Target, an NHLP leader peptide family natural product from Gammaproteobacteria (possibly just one domain of it): MPLHENWQKMSSELHRVIAQAWLEPDFAEKLKKDPKTTITEFTNGDVFFAEGERVEVDATTFSWRIVQAQDNPLEAVTVIPVPPKPADVTTEELKQWAEEDNGEFSRRFKASCC

Starting binder, a 126-residue nanobody (VHH): QVQLQESGGGLVQAGGSLRLSCAASERNFSTYGMGWFRQGPGKEREFAAAISSILGSTYYADSVKGRFTISRDNDKNTVYLQMNSLKPDDTAVYYCAAARYPKGSTLRPPELYNYWGQGTQVTVSS

Modelled complex:
């Protein structure tokens, strides 16, 4: 139960981050520049990263992944998926998901955040 | 930093109405959830009402539900508390509070709020 609850909470928070990035261009720019700080602040610390952890945003995928750093094969990079906004999503849907993920995000999108 | 200034308090007879205002000195006002808390004589500070940043969802303590209405005007960087059917038990100092990017919780815990106003006194006489 705790591992599944923590996974669900983390996935739900990352869905909120994606929705906020689709809703607000200034937030999306902050997220690209400094994903660790931006995610930690937006989630009030419910999602956080190790001090030395490298985190990058990728707009070409729906999959969370961990990859080897290109400049250091012994170092891992956590890649957060932030795909392009779908054309059929309304502003009201984005506001709802950014404020609190109600499960509709997962049902509508095959985003693999965890 | 966000500076909050409450106004609109005063003395009113039971059954009367008051409207509190809280002006914020922040251009990013729309990113903040806003709350009203109150502290009566000899009592702990308690939640009264809140309004979320993104959806504008409203939340109320049971003791004020149906009598108080929270609203916001993002163009004026102001949140309001309309208080109707006032009772002597509503006598308190009312504080405005702000939290950046609040989650879709009810916004009730005071520890969610990073910025607080100085308070305005509301006194309801019998």
């Amino acid at each position: 139960m705790p591992l599944h609850e923590n996974w669900q909470k983390m996935s739900s928070e990352l869905h909120r981050v994606i929705a906020q990035a689709w809703l607000e261009p200034d937030f999306a720019e902050k997220l690209k520049k400094d994903p660790k700080t931006t995610i930690t602040e937006f989630t009030n610390g419910d999602v956080f990263f190790a001090e030395g952890e490298r985190v990058e945003v990728d707009a070409t995928t729906f999959s969370w992944r961990i990859v080897q750093a290109q400049d250091n094969p012994l170092e891992a990079v956590t890649v957060i998926p932030v795909p392009p906004k779908p054309a059929d999503v309304t502003t009201e849907e984005l506001k709802q998901w950014a404020e609190e993920d109600n499960g509709e995000f997962s049902r509508r999108f095959k985003a693999s955040c965890c | 930093q966000v500076q909050l200034q409450e106004s609109g308090g005063g003395l009113v007879q039971a059954g009367g109405s008051l409207r509190l205002s809280c002006a914020a000195s922040e251009r990013n006002f729309s990113t903040y959830g806003m709350g009203w808390f109150r502290q009566g004589p000899g009592k702990e500070r308690e939640f009264a009402a809140a309004i979320s940043s993104i959806l504008g969802s409203t939340y109320y303590a049971d003791s004020v539900k149906g009598r108080f209405t929270i609203s916001r005007d993002n163009d004026k960087n102001t949140v309001y508390l309309q208080m109707n059917s006032l009772k002597p038990d509503d006598t308190a100092v009312y504080y405005c509070a702000a939290a950046r990017y609040p989650k879709g919780s009810t916004l009730r815990p005071p520890e969610l709020y990073n910025y607080w106003g100085q308070g305005t006194q509301v006194t309801v006489s019998s």

The site on the target consists of helical residues Glu13, Arg16, Gln20, Leu23, Phe27, Glu41, Phe42, Glu92, Lys95, Gln96, Ala98 and Glu99, plus loop residues Asn44, Asp46 and Glu100. The nanobody approaches with CDR2 and CDR3, and its Lys103 starts out lying against target Arg16 and forming a salt bridge with target Asp46. Numbering runs sequentially along each chain, with no antibody scheme, and every replacement is in the binder. All the structures and outcomes here are computed, and none is measured.

Start with Arg100Ile/Tyr101Arg in CDR3. Arg100 sits near the like-charged target Lys30, while Tyr101 rests on target Phe42 and hydrogen-bonds through its backbone to Asn44. What this pair does, basically, is reduce predicted binding. No reliable pose emerges, so there are no new contacts to inspect. Losing the ring against Phe42 may cost more than relieving the charge repulsion gains, but the two replacements can't be separated. The starting design remains the current lead.

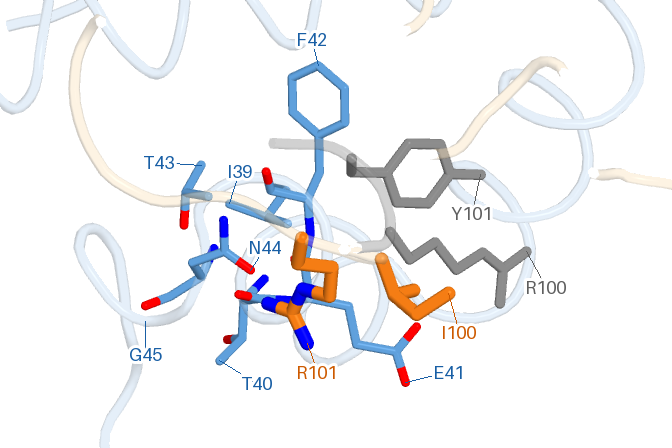
Arg100Ile/Tyr101Arg laid onto the earlier pose near target Glu41, Phe42 and Asn44, with old side chains gray, new ones orange and target residues blue. Only one of the repeated predictions is pictured each time, with dashes for its possible hydrogen bonds; only those that persist from model to model count as bonds in the text.

Gly104Arg, also in CDR3, replaces a residue that only grazes target Glu99 and Glu100. Predicted affinity class: improved. The arginine forms salt bridges with both glutamates, lies against Glu100 and hydrogen-bonds to it through the backbone. Binder Lys103 now leans on Glu100 too, although Tyr101 loses its bond to target Asn44. The likely explanation is that a long, positive side chain reaches an acidic patch that glycine leaves unused. This variant becomes the current lead.

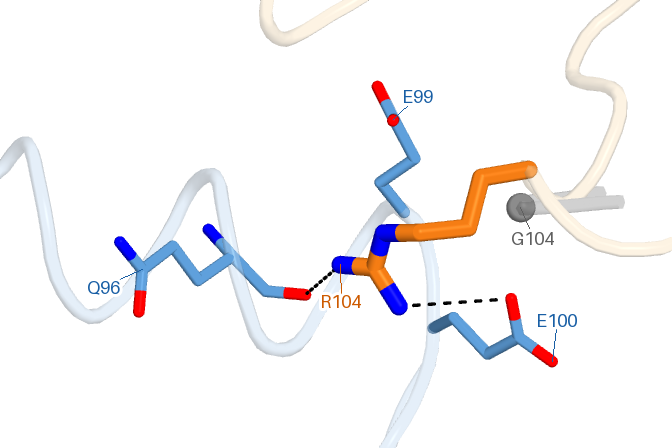
Gly104Arg with target Gln96, Glu99 and Glu100.

Leu55Val shortens a CDR2 side chain that packs against target Lys95, Gln96 and Glu99, at a position whose backbone also bonds to Glu99. Next to the current lead, the variant is predicted to bind better. Valine keeps all of those contacts, and binder Arg104 gains a hydrogen bond to target Gln96. Perhaps the smaller side chain lets the loops settle a little differently against the helix. Val55 is carried forward.

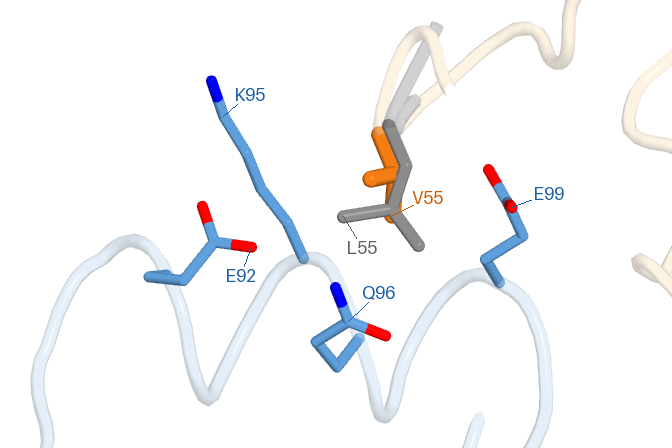
Leu55Val with target Glu92, Lys95, Gln96 and Glu99.

Ile54Val/Val55Pro/Arg100Gly/Tyr101Phe changes both loops. Ile54 packs on target Lys95, Ala98 and Glu99, Val55 sits beside it, and both backbones bond to Glu99. In the current lead, Arg100 is still near target Lys30 but also pairs with Glu41 and makes a backbone bond to Asn44, while Tyr101 contacts Phe42 and Arg16. The combination is expected to lower affinity sharply, and it is dropped. The model cannot place it with confidence. Proline has no backbone NH to offer Glu99, and glycine cannot form a salt bridge with Glu41, so there is more than one suspect.

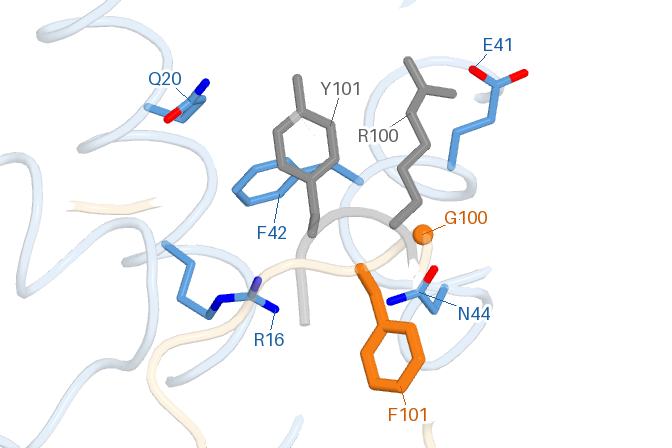
Arg100Gly and Tyr101Phe laid onto the earlier pose near target Arg16, Glu41, Phe42 and Asn44.

In Ser52Arg/Gly56Ala/Tyr101Phe/Arg104Thr, the outgoing Ser52 hydrogen-bonds to target Glu99, Gly56 brushes that residue, and Tyr101 lies on Phe42. Arg104 engages target Gln96, Glu99 and Glu100. The effect is a large drop in predicted binding, with no dependable pose, so the lead stands. Threonine has neither the reach nor the charge of Arg104, and an arginine at 52 may be too big for a spot where serine fits. Neither idea is tested separately.

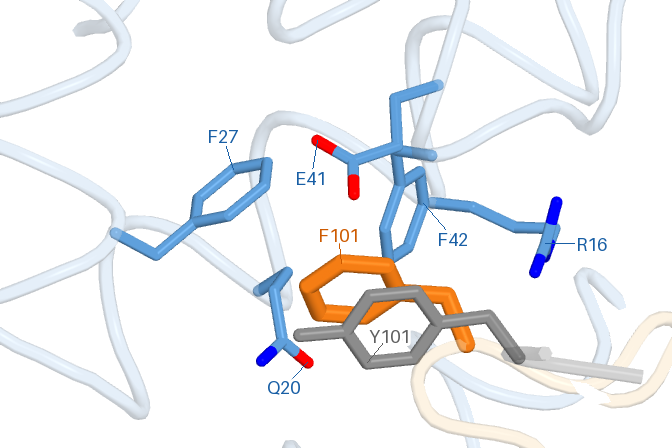
Tyr101Phe with target Arg16, Gln20, Phe27, Glu41 and Phe42.

Ser53Lys/Tyr101Asp replaces a CDR2 serine in marginal contact with target Glu99, along with the tyrosine that rests on Phe42 and bonds through its backbone to Arg16. Predicted affinity class: severely compromised. There is no trustworthy pose, and neither replacement is kept. Aspartate would put a negative charge against a hydrophobic ring and near target Glu41, which seems a poor match. The lysine could also be crowding CDR2, even though its charge complements Glu99.

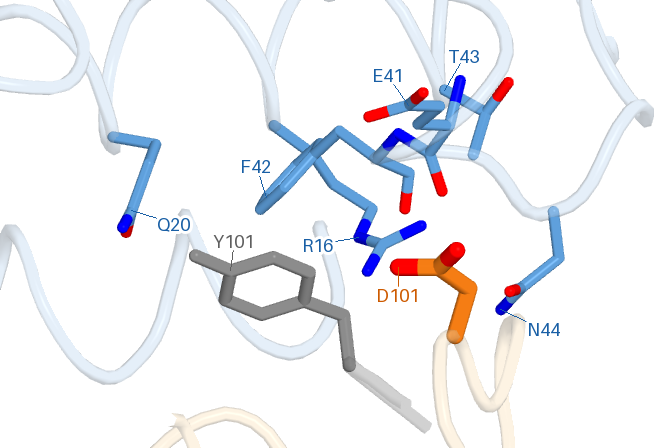
Tyr101Asp laid onto the earlier pose near target Arg16, Glu41, Phe42 and Asn44.

Ser53Gly removes the side chain of that same serine, which hardly contacts target Glu99. Compared with the current lead, this variant is predicted to bind far worse. It has no convincing pose and is set aside. So faint a contact doesn't explain so large a loss. One possibility is that glycine loosens the stretch of CDR2 backbone that has to line up around Glu99.

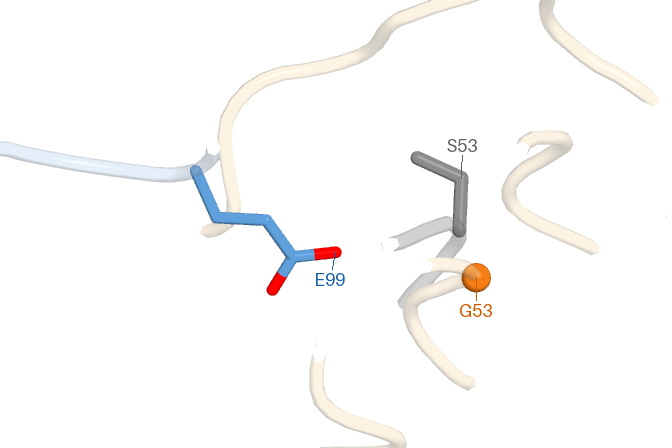
Ser53Gly with target Glu99.

Ile54Leu/Asn114Lys alters the CDR2 residue lying on target Lys95, Ala98 and Glu99, together with a CDR3 residue that has no steady target contact. The pair is expected to raise affinity. Leu54 gives up Ala98 and reaches target Leu23, keeping Lys95 and Glu99, while Lys114 makes no lasting contact. Binder Ser53 gains a backbone bond to Glu99, and Tyr101 switches its backbone bond from target Arg16 to Asn44. Lys103 and Arg104 stop packing on Glu100. Leucine branches farther from the backbone than isoleucine, which may help it reach Leu23, though this variant alone can't assign the credit. Both replacements join the current lead.

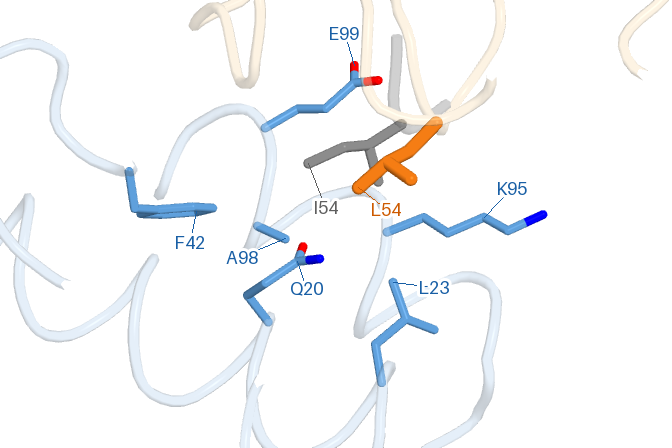
Ile54Leu with target Leu23, Phe42, Lys95, Ala98 and Glu99.

Next is Ser52Trp/Ser53Leu/Tyr101Phe/Pro102Ile. Both serines now hydrogen-bond to target Glu99, Tyr101 contacts Phe42 and Asn44, and Pro102 skims Arg16 and Glu99. What the set does is cut predicted binding drastically, leaving no credible pose, and it is discarded. Swapping small hydroxyl side chains for bulky hydrophobic ones probably deprives the Glu99 carboxylate of partners and crowds it as well. Removing the proline may also reshape CDR3.

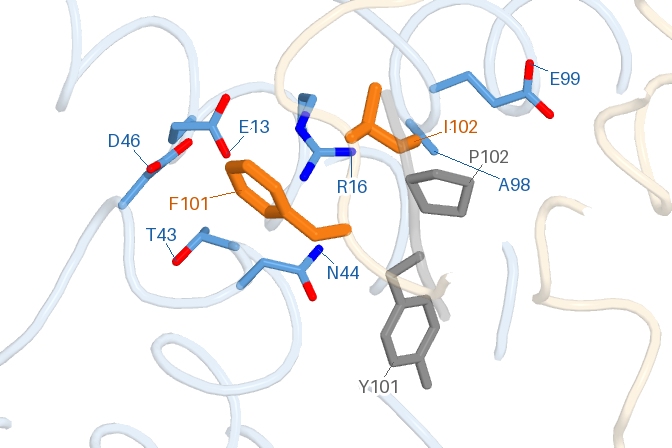
Tyr101Phe and Pro102Ile laid onto the earlier pose near target Glu13, Arg16, Asn44, Asp46 and Glu99.

Val55Asn/Tyr101Ile changes the valine against target Lys95, Gln96 and Glu99 and the tyrosine against Phe42. Predicted affinity class: heavily compromised. The complex can't be modelled with any certainty, and the lead is unchanged. Asparagine is probably a poor partner for the aliphatic stems of those helix residues, and isoleucine, although hydrophobic, offers Phe42 no flat ring. Either replacement or both could be responsible.

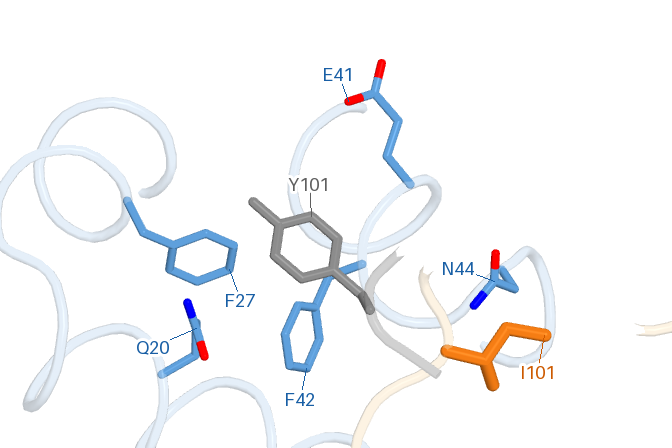
Tyr101Ile laid onto the earlier pose near target Gln20, Phe27, Glu41, Phe42 and Asn44.

Asn28Asp/Ser53Ala/Val55Leu/Arg104Lys involves all three CDRs. Asn28 in CDR1 has no steady target contact, Ser53 bonds to target Glu99, Val55 lies along the helix, and Arg104 ties into Gln96, Glu99 and Glu100. This variant is predicted to bind about as well as the current lead, which stays in place. Asp28 makes no steady contact either, Ala53 keeps the backbone bond to Glu99, and Leu55 matches valine's contacts. Lys104 retains only a backbone-to-backbone bond with Glu99, while binder Tyr101 loses its bond to target Asn44 and Ser105 its bonds to Glu100.

The contacts don't explain why these losses cost so little, and the replacements may offset one another. Still, the Ser53 hydroxyl looks dispensable here, which fits the idea that glycine's problem is flexibility.

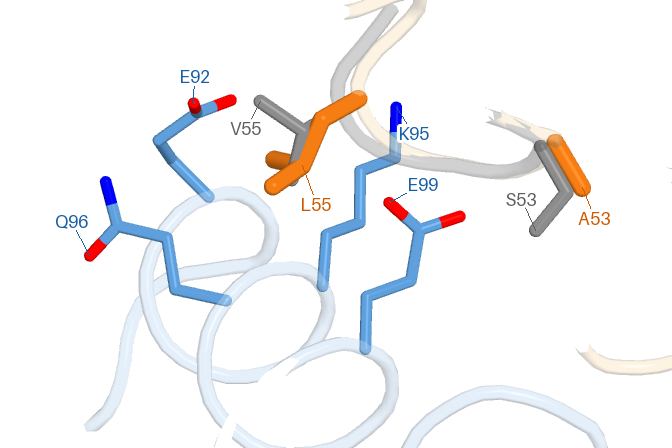
Ser53Ala and Val55Leu with target Glu92, Lys95, Gln96 and Glu99.

Gly56Arg/Thr106Arg/Pro109Asn/Leu112Val works around the edge of the interface. Gly56 just brushes target Glu99, and the three CDR3 residues have no persistent target contact. The set is expected to raise affinity, and all of it passes into the current lead. Arg56 still only grazes Glu99, and the others still make no steady contact. Elsewhere, binder Tyr101 regains its backbone bond to target Arg16, and Arg104 packs on Glu100 again. The benefit seems indirect, perhaps from extra positive charge near an acidic surface or from a shift in CDR3 shape, and no single replacement can claim it.

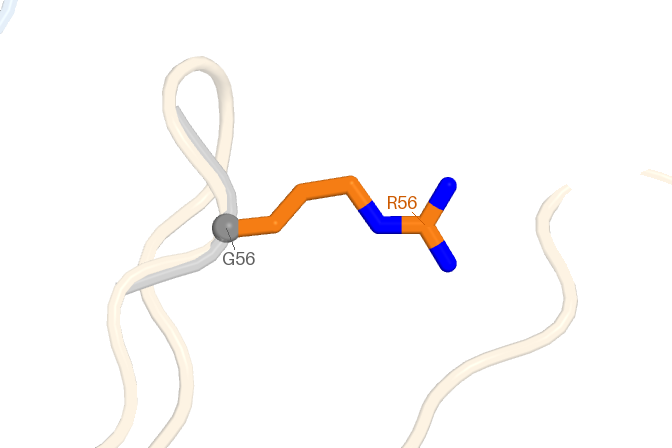
Gly56Arg, with no target residue close enough to be drawn.

Tyr101His changes only the residue that lies on target Phe42 and makes backbone bonds to Arg16 and Asn44. What it does is leave predicted binding about where it was. Histidine still packs on Phe42, but the backbone bonds disappear. That suggests the ring contact matters more than those bonds, and that tyrosine itself isn't essential. The lead keeps Tyr101.

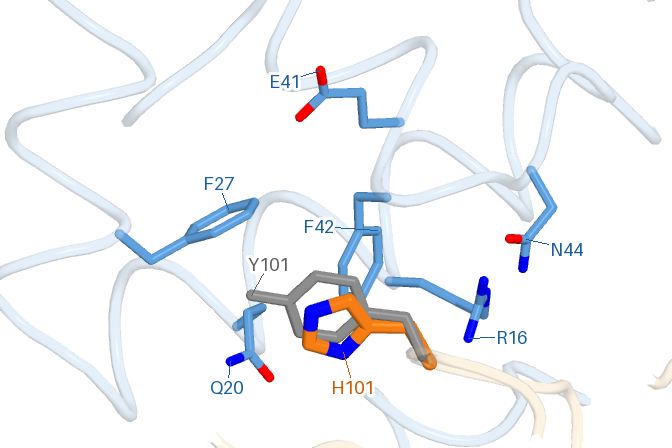
Tyr101His with target Arg16, Phe27, Phe42 and Asn44.

Leu54Ile restores the original residue where leucine contacts target Leu23, Lys95 and Glu99. Predicted affinity class: compromised. Isoleucine returns to Ala98 and loses Leu23, and renewed packing of binder Lys103 on target Glu100 doesn't make up the difference. With this position isolated, leucine's advantage is clearer, and its reach to Leu23 is the likely reason. Leu54 stays.

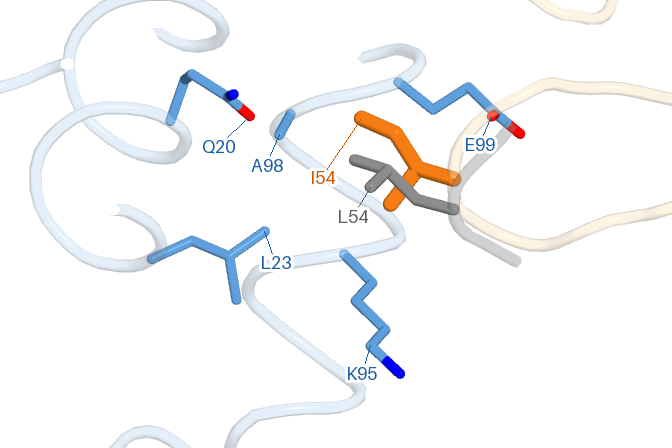
Leu54Ile with target Leu23, Lys95, Ala98 and Glu99.

Ser52Gly/Leu54Ile/Tyr101Asp/Ser105Ala replaces serines that hydrogen-bond to target Glu99 and Glu100, along with the residues lying on Leu23 and Phe42. Against the current lead, it is predicted to bind far worse, and it is rejected. No stable placement is found. Ile54 is unfavorable by itself but still gives a pose, so the lost hydroxyls or the aspartate probably add to the damage.

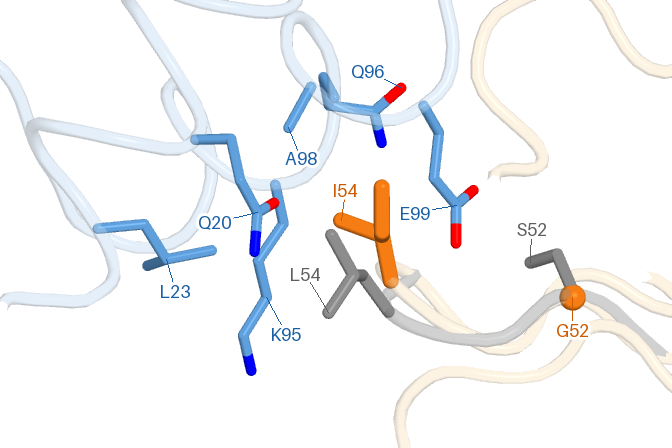
Ser52Gly and Leu54Ile laid onto the earlier pose near target Leu23, Lys95, Gln96, Ala98 and Glu99.

Arg56Leu/Tyr101Glu exchanges the arginine at the fringe of target Glu99 and the tyrosine contacting Phe42, Arg16 and Asn44. The pair is expected to lower affinity greatly and isn't adopted. Again there is no reliable pose. Both replacements make the binder more negative opposite an acid-rich site, and glutamate also removes the ring beside Phe42, so charge and packing may both contribute.

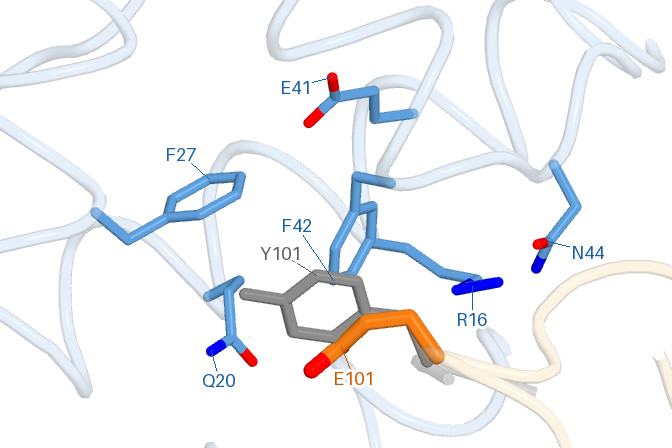
Tyr101Glu laid onto the earlier pose near target Arg16, Glu41, Phe42 and Asn44.

The best design overall therefore carries Ile54Leu/Leu55Val/Gly56Arg/Gly104Arg/Thr106Arg/Pro109Asn/Leu112Val/Asn114Lys. It is predicted to bind far better than the starting nanobody, though confidence in its modelled interface is only moderate.

Final sequence: QVQLQESGGGLVQAGGSLRLSCAASERNFSTYGMGWFRQGPGKEREFAAAISSLVRSTYYADSVKGRFTISRDNDKNTVYLQMNSLKPDDTAVYYCAAARYPKRSRLRNPEVYKYWGQGTQVTVSS

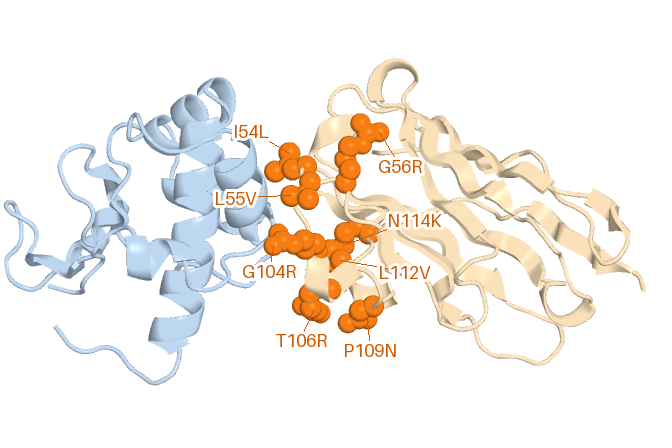
The whole final complex, with the target pale blue, the binder pale orange and side chains that differ from the start as orange spheres.

The predictions favor a binder organized around target Glu99. In CDR2, that means small residues at 52 and 53, ideally the serines that bond to it, followed by hydrophobic residues whose backbones bond to it too. Leucine is preferred at 54, where it reaches target Leu23. Valine is preferred at 55, against Lys95 and Gln96, although leucine is tolerated in one combination.

In CDR3, they favor an aromatic ring at 101 against target Phe42, either tyrosine or histidine. Phenylalanine appears only in poorly performing combinations, so its own effect is unknown. Long, positive side chains suit the acidic patches: Lys103, never varied, pairs with target Glu13 and Asp46 in the final model, and Arg104 engages Gln96, Glu99 and Glu100, with Ser105 also bonding to Glu100.

The clearest things to avoid are glycine at 53 and isoleucine at 54, each unfavorable on its own. On the weaker evidence of combined replacements, the predictions also disfavor bulky residues at 52 and 53, proline or asparagine at 55, threonine at 104, and non-aromatic residues at 101, acidic ones included.